User: The target is the cell wall synthesis protein Wag31 from Actinomycetes.

Target sequence: MSLTADDVTNVEFGTSPIGKRGYAKHEVDEFLARIENTLNGEDDLTAAEVHHVMFAKPLIGKRGYDEREVDEFLDEVEEELISRSGLSPQPLPGARSETEATLERAEPVQTARVEHFQEN

Starting minibinder: QNENEAYVYLYYFKKYGKVPEEKYEILYKFFKKQYEERKEFYNKNPDVSEGRYNKRAKDIEDLLEYLEKKLAQQ

Model: All the structures and binding effects discussed here are predictions, and none has been measured.

User: What happens with Q1→Y and E25→S in the binder?

Model: Predicted binding is essentially unchanged. Q1, at the start of the chain, only grazes the target's T46, and tyrosine there finds no lasting contact. Position 25, in helix 2, has no steady partner before or after. The pose shifts, but the starting sequence remains the best design so far.

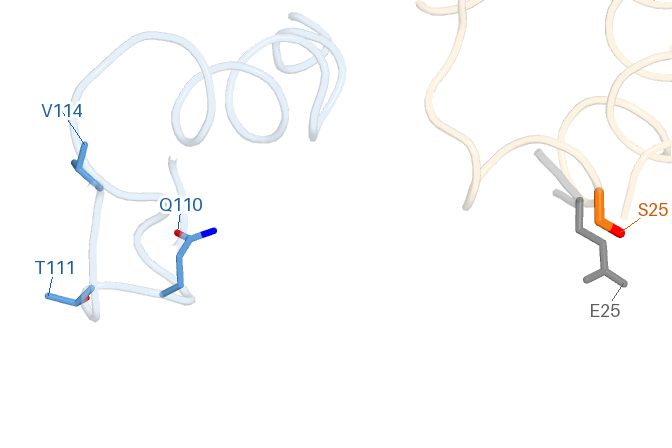
E25→S near the target's Q110, T111 and V114, with the old side chain gray, the new one orange and target residues blue. Dashes in these pictures mark polar contacts in a single prediction; the description keeps to bonds found in a majority of the models.

User: What about Y7→S with D59→H?

Model: This variant is a much poorer predicted binder. In helix 1, Y7 lies against the target's A48, H51 and H52, while the small serine reaches only A48. In helix 3, D59 rests on the target's H51, which histidine hardly meets. Both replacements thin the packing around H51, a plausible cause of the drop.

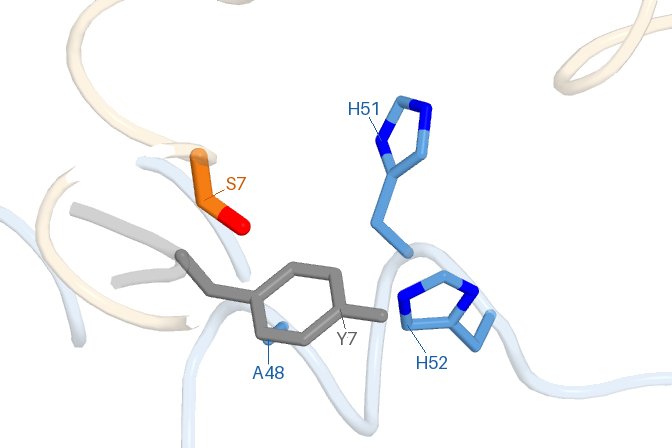
Y7→S beside the target's A48, H51 and H52.

User: And R52→K together with D59→N?

Model: The variant ranks far lower, and no reliable pose emerges. R52, in helix 3, normally packs against the target's Y23, V53 and F55, hydrogen bonds to the backbone of V50 and V53, and forms a salt bridge with D71. Lysine keeps the charge but lacks the flat guanidinium group that can donate hydrogen bonds in several directions. That may matter, though D59→N could also contribute.

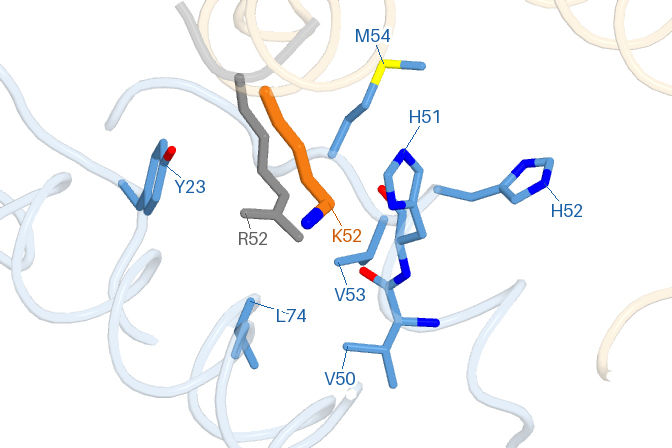
R52→K laid onto the earlier design's pose, among target residues including Y23, V50 and V53.

User: What do D47→E and V48→I do?

Model: The modelled interaction gets stronger, making this the best design so far. Both sit in the loop before helix 3. E47 keeps the backbone hydrogen bond to the target's K57, and its longer side chain adds a salt bridge with R113. I48 packs on the target's M54 as valine did, with a little more hydrophobic surface to offer. Either could be responsible, and both carry forward.

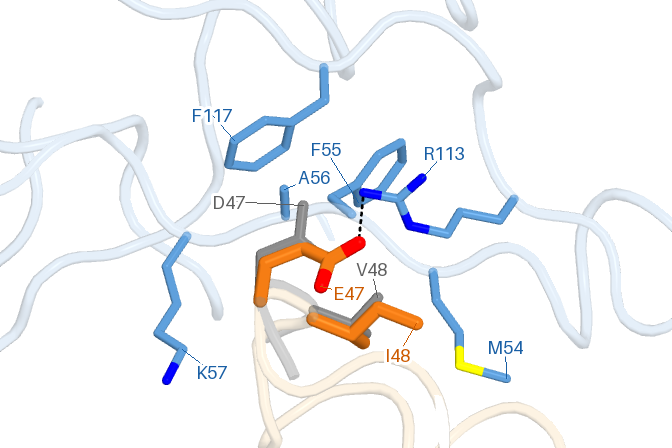
V48→I and D47→E near the target's M54, K57 and R113, with the old binder laid onto the new pose.

User: From there, how does I48→Y with R52→W fare?

Model: Predicted binding is sharply reduced. Y48 still lies on the target's M54. Tryptophan keeps some of arginine's hydrogen bonds, but loses the one to the target's V53 backbone and the packing on Y23 and F55. Being neutral, it also gives up the salt bridge with D71. Bulk seems a poor substitute for arginine's chemistry, although the effect of Y48 cannot be separated out.

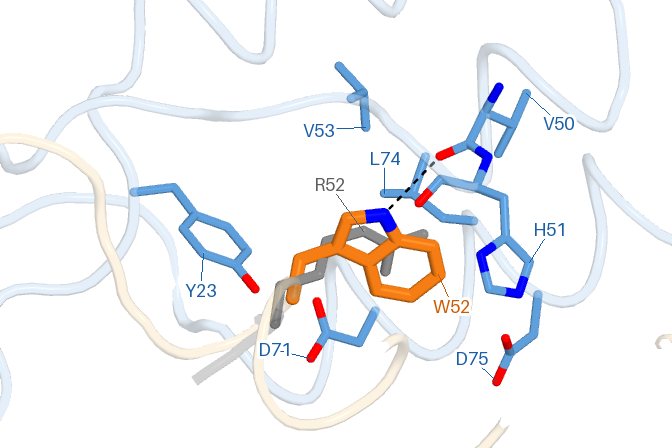
R52→W among target residues including Y23, V53 and D71.

User: Suppose the replacements are P20→T and Y53→F.

Model: That variant ranks lower. P20, in the loop after helix 1, brushes the target's Q90, and threonine has no stable contact. In helix 3, F53 packs on the target's M54 just as tyrosine did. The pose shifts, but these contacts do not clearly explain the loss.

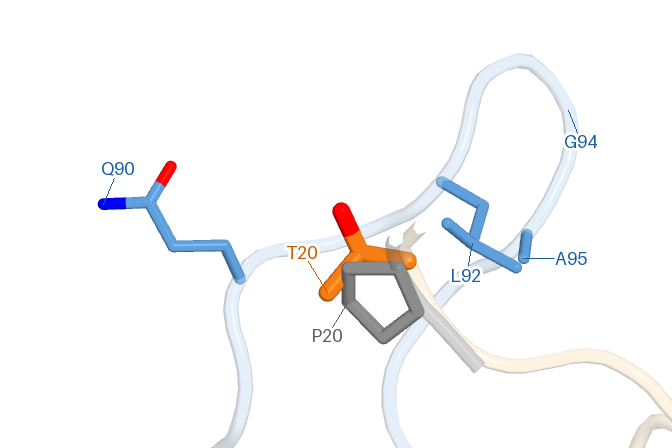
P20→T near the target's Q90, L92, G94 and A95.

User: What if Y53→F is paired with R52→N?

Model: The modelled interaction gets much weaker. Asparagine still reaches the target's Y23 and the V53 backbone, but loses F55, L74, the hydrogen bonds to V50 and H51, and the salt bridge with D71. F53 now only skims the target's M54. The drop is larger than with the previous pairing, suggesting that a short, neutral side chain cannot do arginine's job.

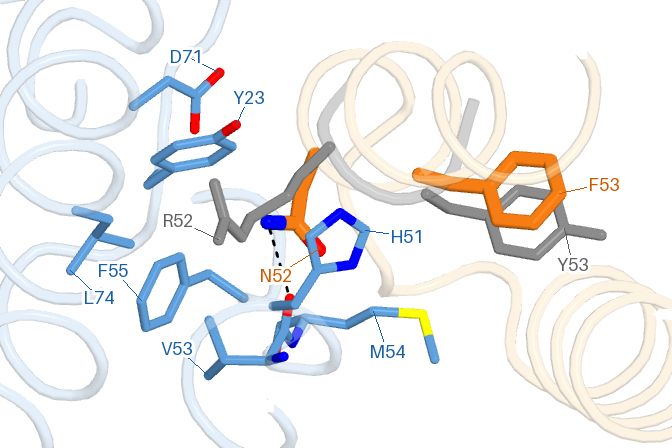
R52→N and Y53→F near target residues including Y23, V53, M54 and D71.

User: How about I48→Y with Y53→L?

Model: This is a far poorer predicted binder. Y48 adds the target's F55 to its contact with M54, but leucine at 53 no longer holds M54 as the tyrosine ring did. Methionine packs well against aromatic rings, so that loss may count. However, both variants with Y48 do badly, so it is suspect too.

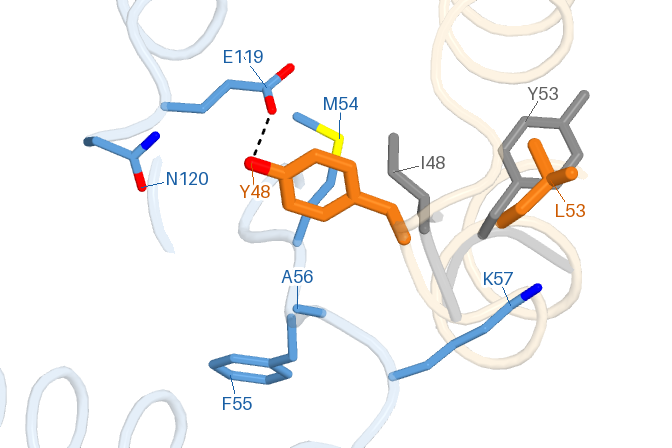
I48→Y and Y53→L near the target's M54 and F55, with the old binder laid onto the new pose.

User: What comes of Y11→R and K55→Y?

Model: Predicted binding falls steeply. Y11, in helix 1, hydrogen bonds to the target's E79 and packs on E79 and I82. Arginine forms salt bridges with D75 and E78 but leaves I82. In helix 3, Y55 trades lysine's salt bridge with the target's D75 for packing on D71, E72 and D75. The pose shifts, and the binder's L10, R38 and Y53 lose contacts. Matching the target's acidic residues apparently does not make up for the disruption.

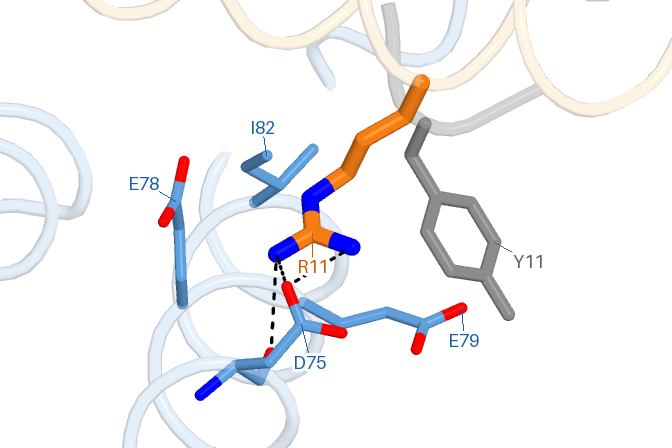
Y11→R beside the target's D75, E78, E79 and I82.

User: And E5→R with V8→A?

Model: The modelled interaction gets weaker. In helix 1, V8 fits against a hydrophobic patch made of the target's I82, L87 and P89, whereas alanine reaches only L87. Nearby, E5 rests on the target's L87 and T102, and arginine keeps just a faint contact with L87. Reduced coverage of this patch is a likely cause.

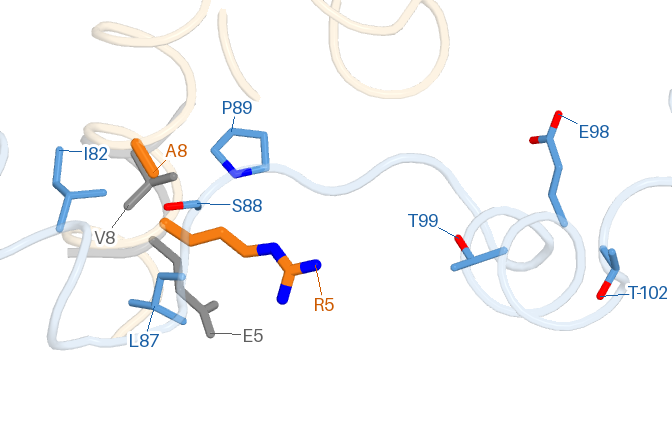
E5→R and V8→A near target residues including I82, L87, P89 and T102.

User: What is the effect of N4→D and R56→K?

Model: Predicted binding is improved, and this becomes the best design so far. In helix 1, D4 stays against the target's T46 but loses asparagine's hydrogen bond to the A47 backbone. In helix 3, K56 keeps the packing on the target's H51 and the salt bridge with D75, while dropping a hydrogen bond to the H51 backbone. The pose shifts, and the contacts leave the gain unexplained.

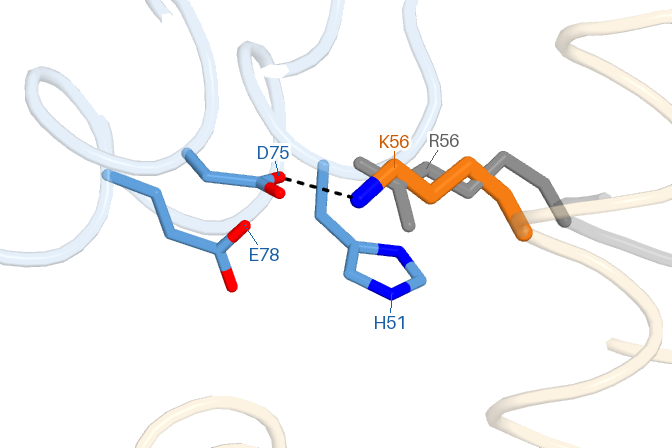
R56→K beside the target's H51, D75 and E78.

User: On that design, what do V8→H and F30→N do?

Model: The variant ranks much lower and adopts a different pose. Histidine, larger and more polar than valine, loses the target's I82 and P89 and scarcely meets L87, so it probably suits that patch poorly. Position 30, in helix 2, has no steady target contact either way, though losing phenylalanine might disturb the binder's own fold.

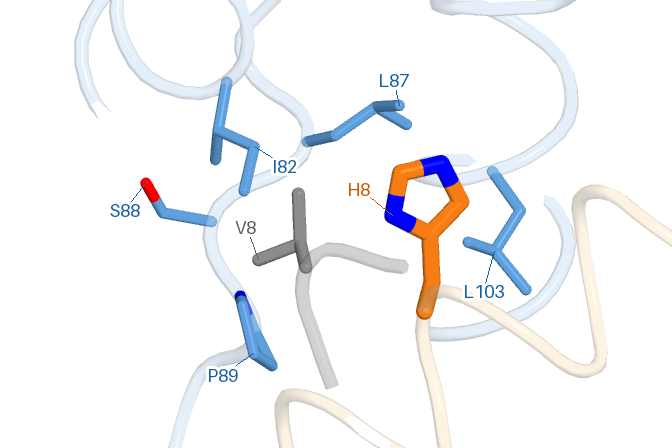
V8→H near target residues including I82, L87 and P89.

User: What about E22→L and R38→A?

Model: Predicted binding is greatly reduced. Both are in helix 2, where position 22 stays clear of the target. R38 lies against the target's H52, and alanine is too short to keep that contact. As the pose shifts, the binder's K56 also loses its salt bridge with D75, so R38 may help hold the binder in place.

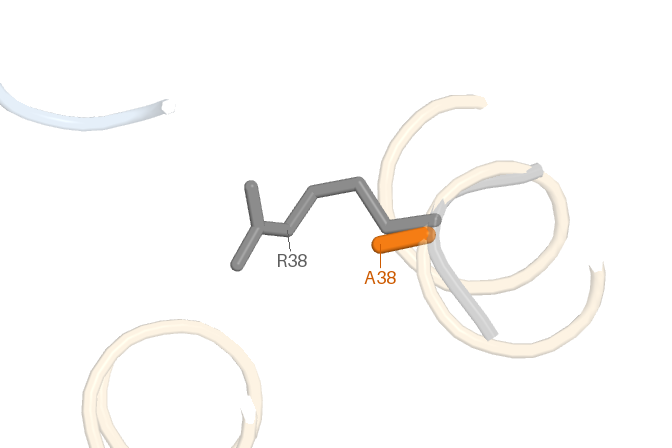
R38→A, with the old binder laid onto the new pose and no target residue close enough to be drawn.

User: And E37→W with R38→Y?

Model: This is a much poorer predicted binder. In helix 2, E37 has no steady partner, while tryptophan reaches P108, V109 and Q110 in the target's tail. Y38 hydrogen bonds to the target's H52 and packs on H52 and M54. The pose shifts, and the binder's E3 leaves A48. The added contacts do not explain the drop, but both variants lacking R38 fare badly.

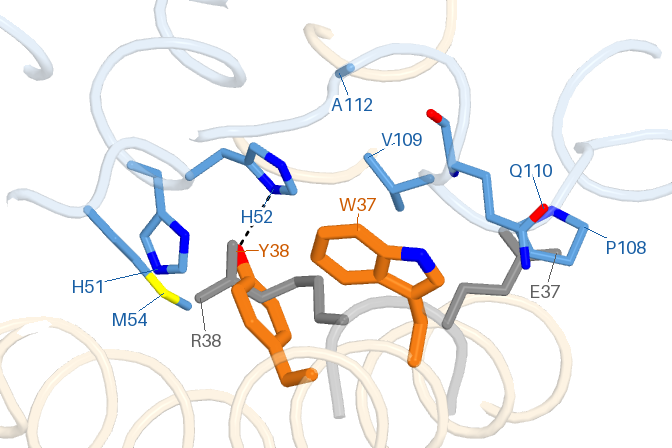
R38→Y and E37→W near target residues including H52, M54, P108, V109 and Q110.

User: How do K23→R and G51→Y turn out?

Model: The variant is a better predicted binder and becomes the best design so far. Glycine at 51, in helix 3, only grazes the target's Y23 and E67. Tyrosine lays its ring against E67, R68 and D71, and the binder's neighbouring R52 gains packing on D71. Position 23, in helix 2, has no steady contact with either side chain. The new packing is the likelier cause, though no variant isolates it.

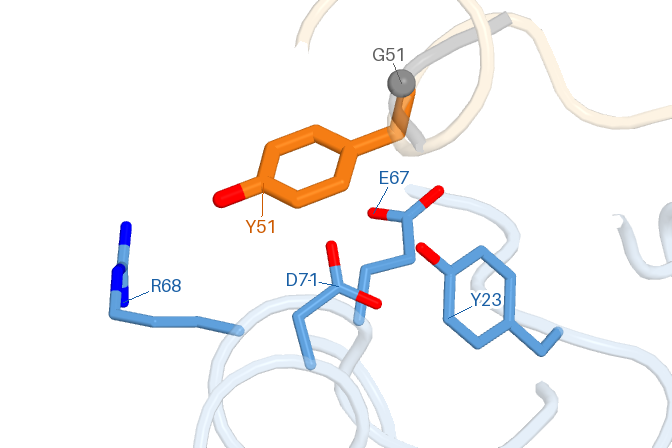
G51→Y beside the target's Y23, E67, R68 and D71.

User: With those in place, what about V8→A and E37→L?

Model: The modelled interaction weakens. Alanine makes only marginal contact with the target's I82, L87 and P89, while L37 picks up P108 in the tail. Both variants containing A8 rank lower with different partner replacements, which suggests that the patch needs valine's bulk.

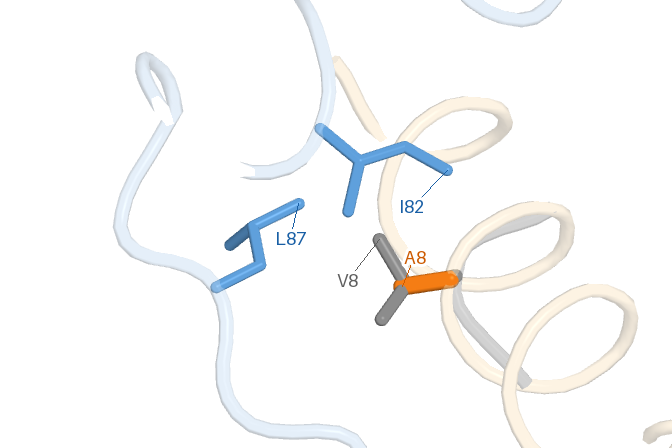
V8→A beside the target's I82 and L87, with the old binder laid onto the new pose.

User: And S49→M with Y51→N?

Model: Predicted binding drops a long way. S49, in the loop before helix 3, packs on the target's Y23, hydrogen bonds to E67 and pairs backbone to backbone with F55. Methionine keeps none of this, and N51 retains only a slight touch on E67. The binder's E47 also loses its backbone bond to K57, suggesting that the loop is dislodged.

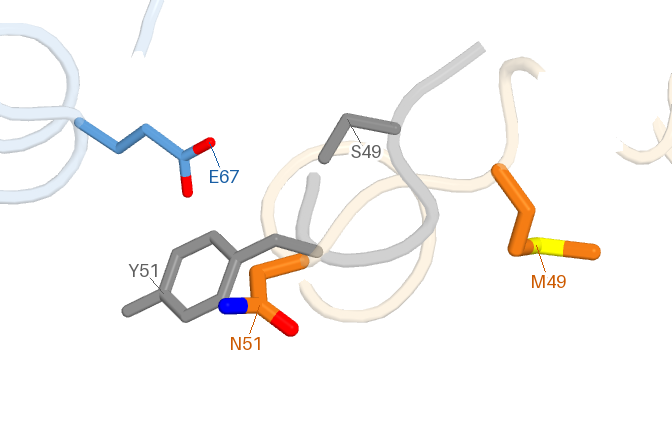
S49→M and Y51→N near the target's E67, with the old binder laid onto the new pose.

User: Which design is best overall?

Model: The one carrying N4→D, K23→R, D47→E, V48→I, G51→Y and R56→K. It is a far better predicted binder than the start, with a confidently modelled interface.

Its sequence is: QNEDEAYVYLYYFKKYGKVPEERYEILYKFFKKQYEERKEFYNKNPEISEYRYNKKAKDIEDLLEYLEKKLAQQ

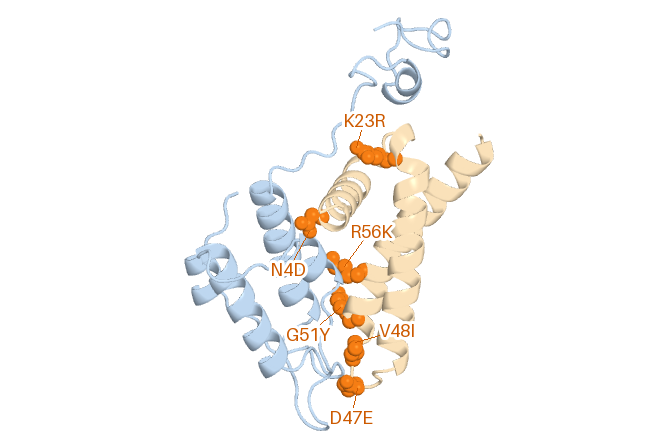
The final complex, with the target pale blue, the binder pale orange and the side chains that differ from the start as orange spheres.

User: What does this target want from a binder?

Model: Since the replacements come in pairs, single positions are judged by inference. In helix 3, the predictions favor arginine at 52, bonding to the target's backbone at V50, H51 and V53 and pairing with D71. They also favor tyrosine at 51 against the target's E67, R68 and D71, and a positive side chain such as lysine at 56 facing D75.

In the preceding loop, they favor a small, polar serine at 49 for the target's E67, with backbone bonds from E47 and S49 to the target's K57 and F55. The binder's I48, F41 and Y53 give M54 hydrophobic and aromatic partners, while R38 covers the target's H52.

Along helix 1, they favor tyrosine at 7 against the target's A48 and H51, a compact hydrophobic valine at 8 for I82, L87 and P89, and tyrosine at 11 for E79 and I82.

The predictions argue against replacing the binder's R52 or R38, shrinking Y7, making V8 smaller or polar, and putting bulky side chains at 48 or 49. Extra salt bridges or contacts with the target's tail do not appear to compensate when this central packing is disturbed.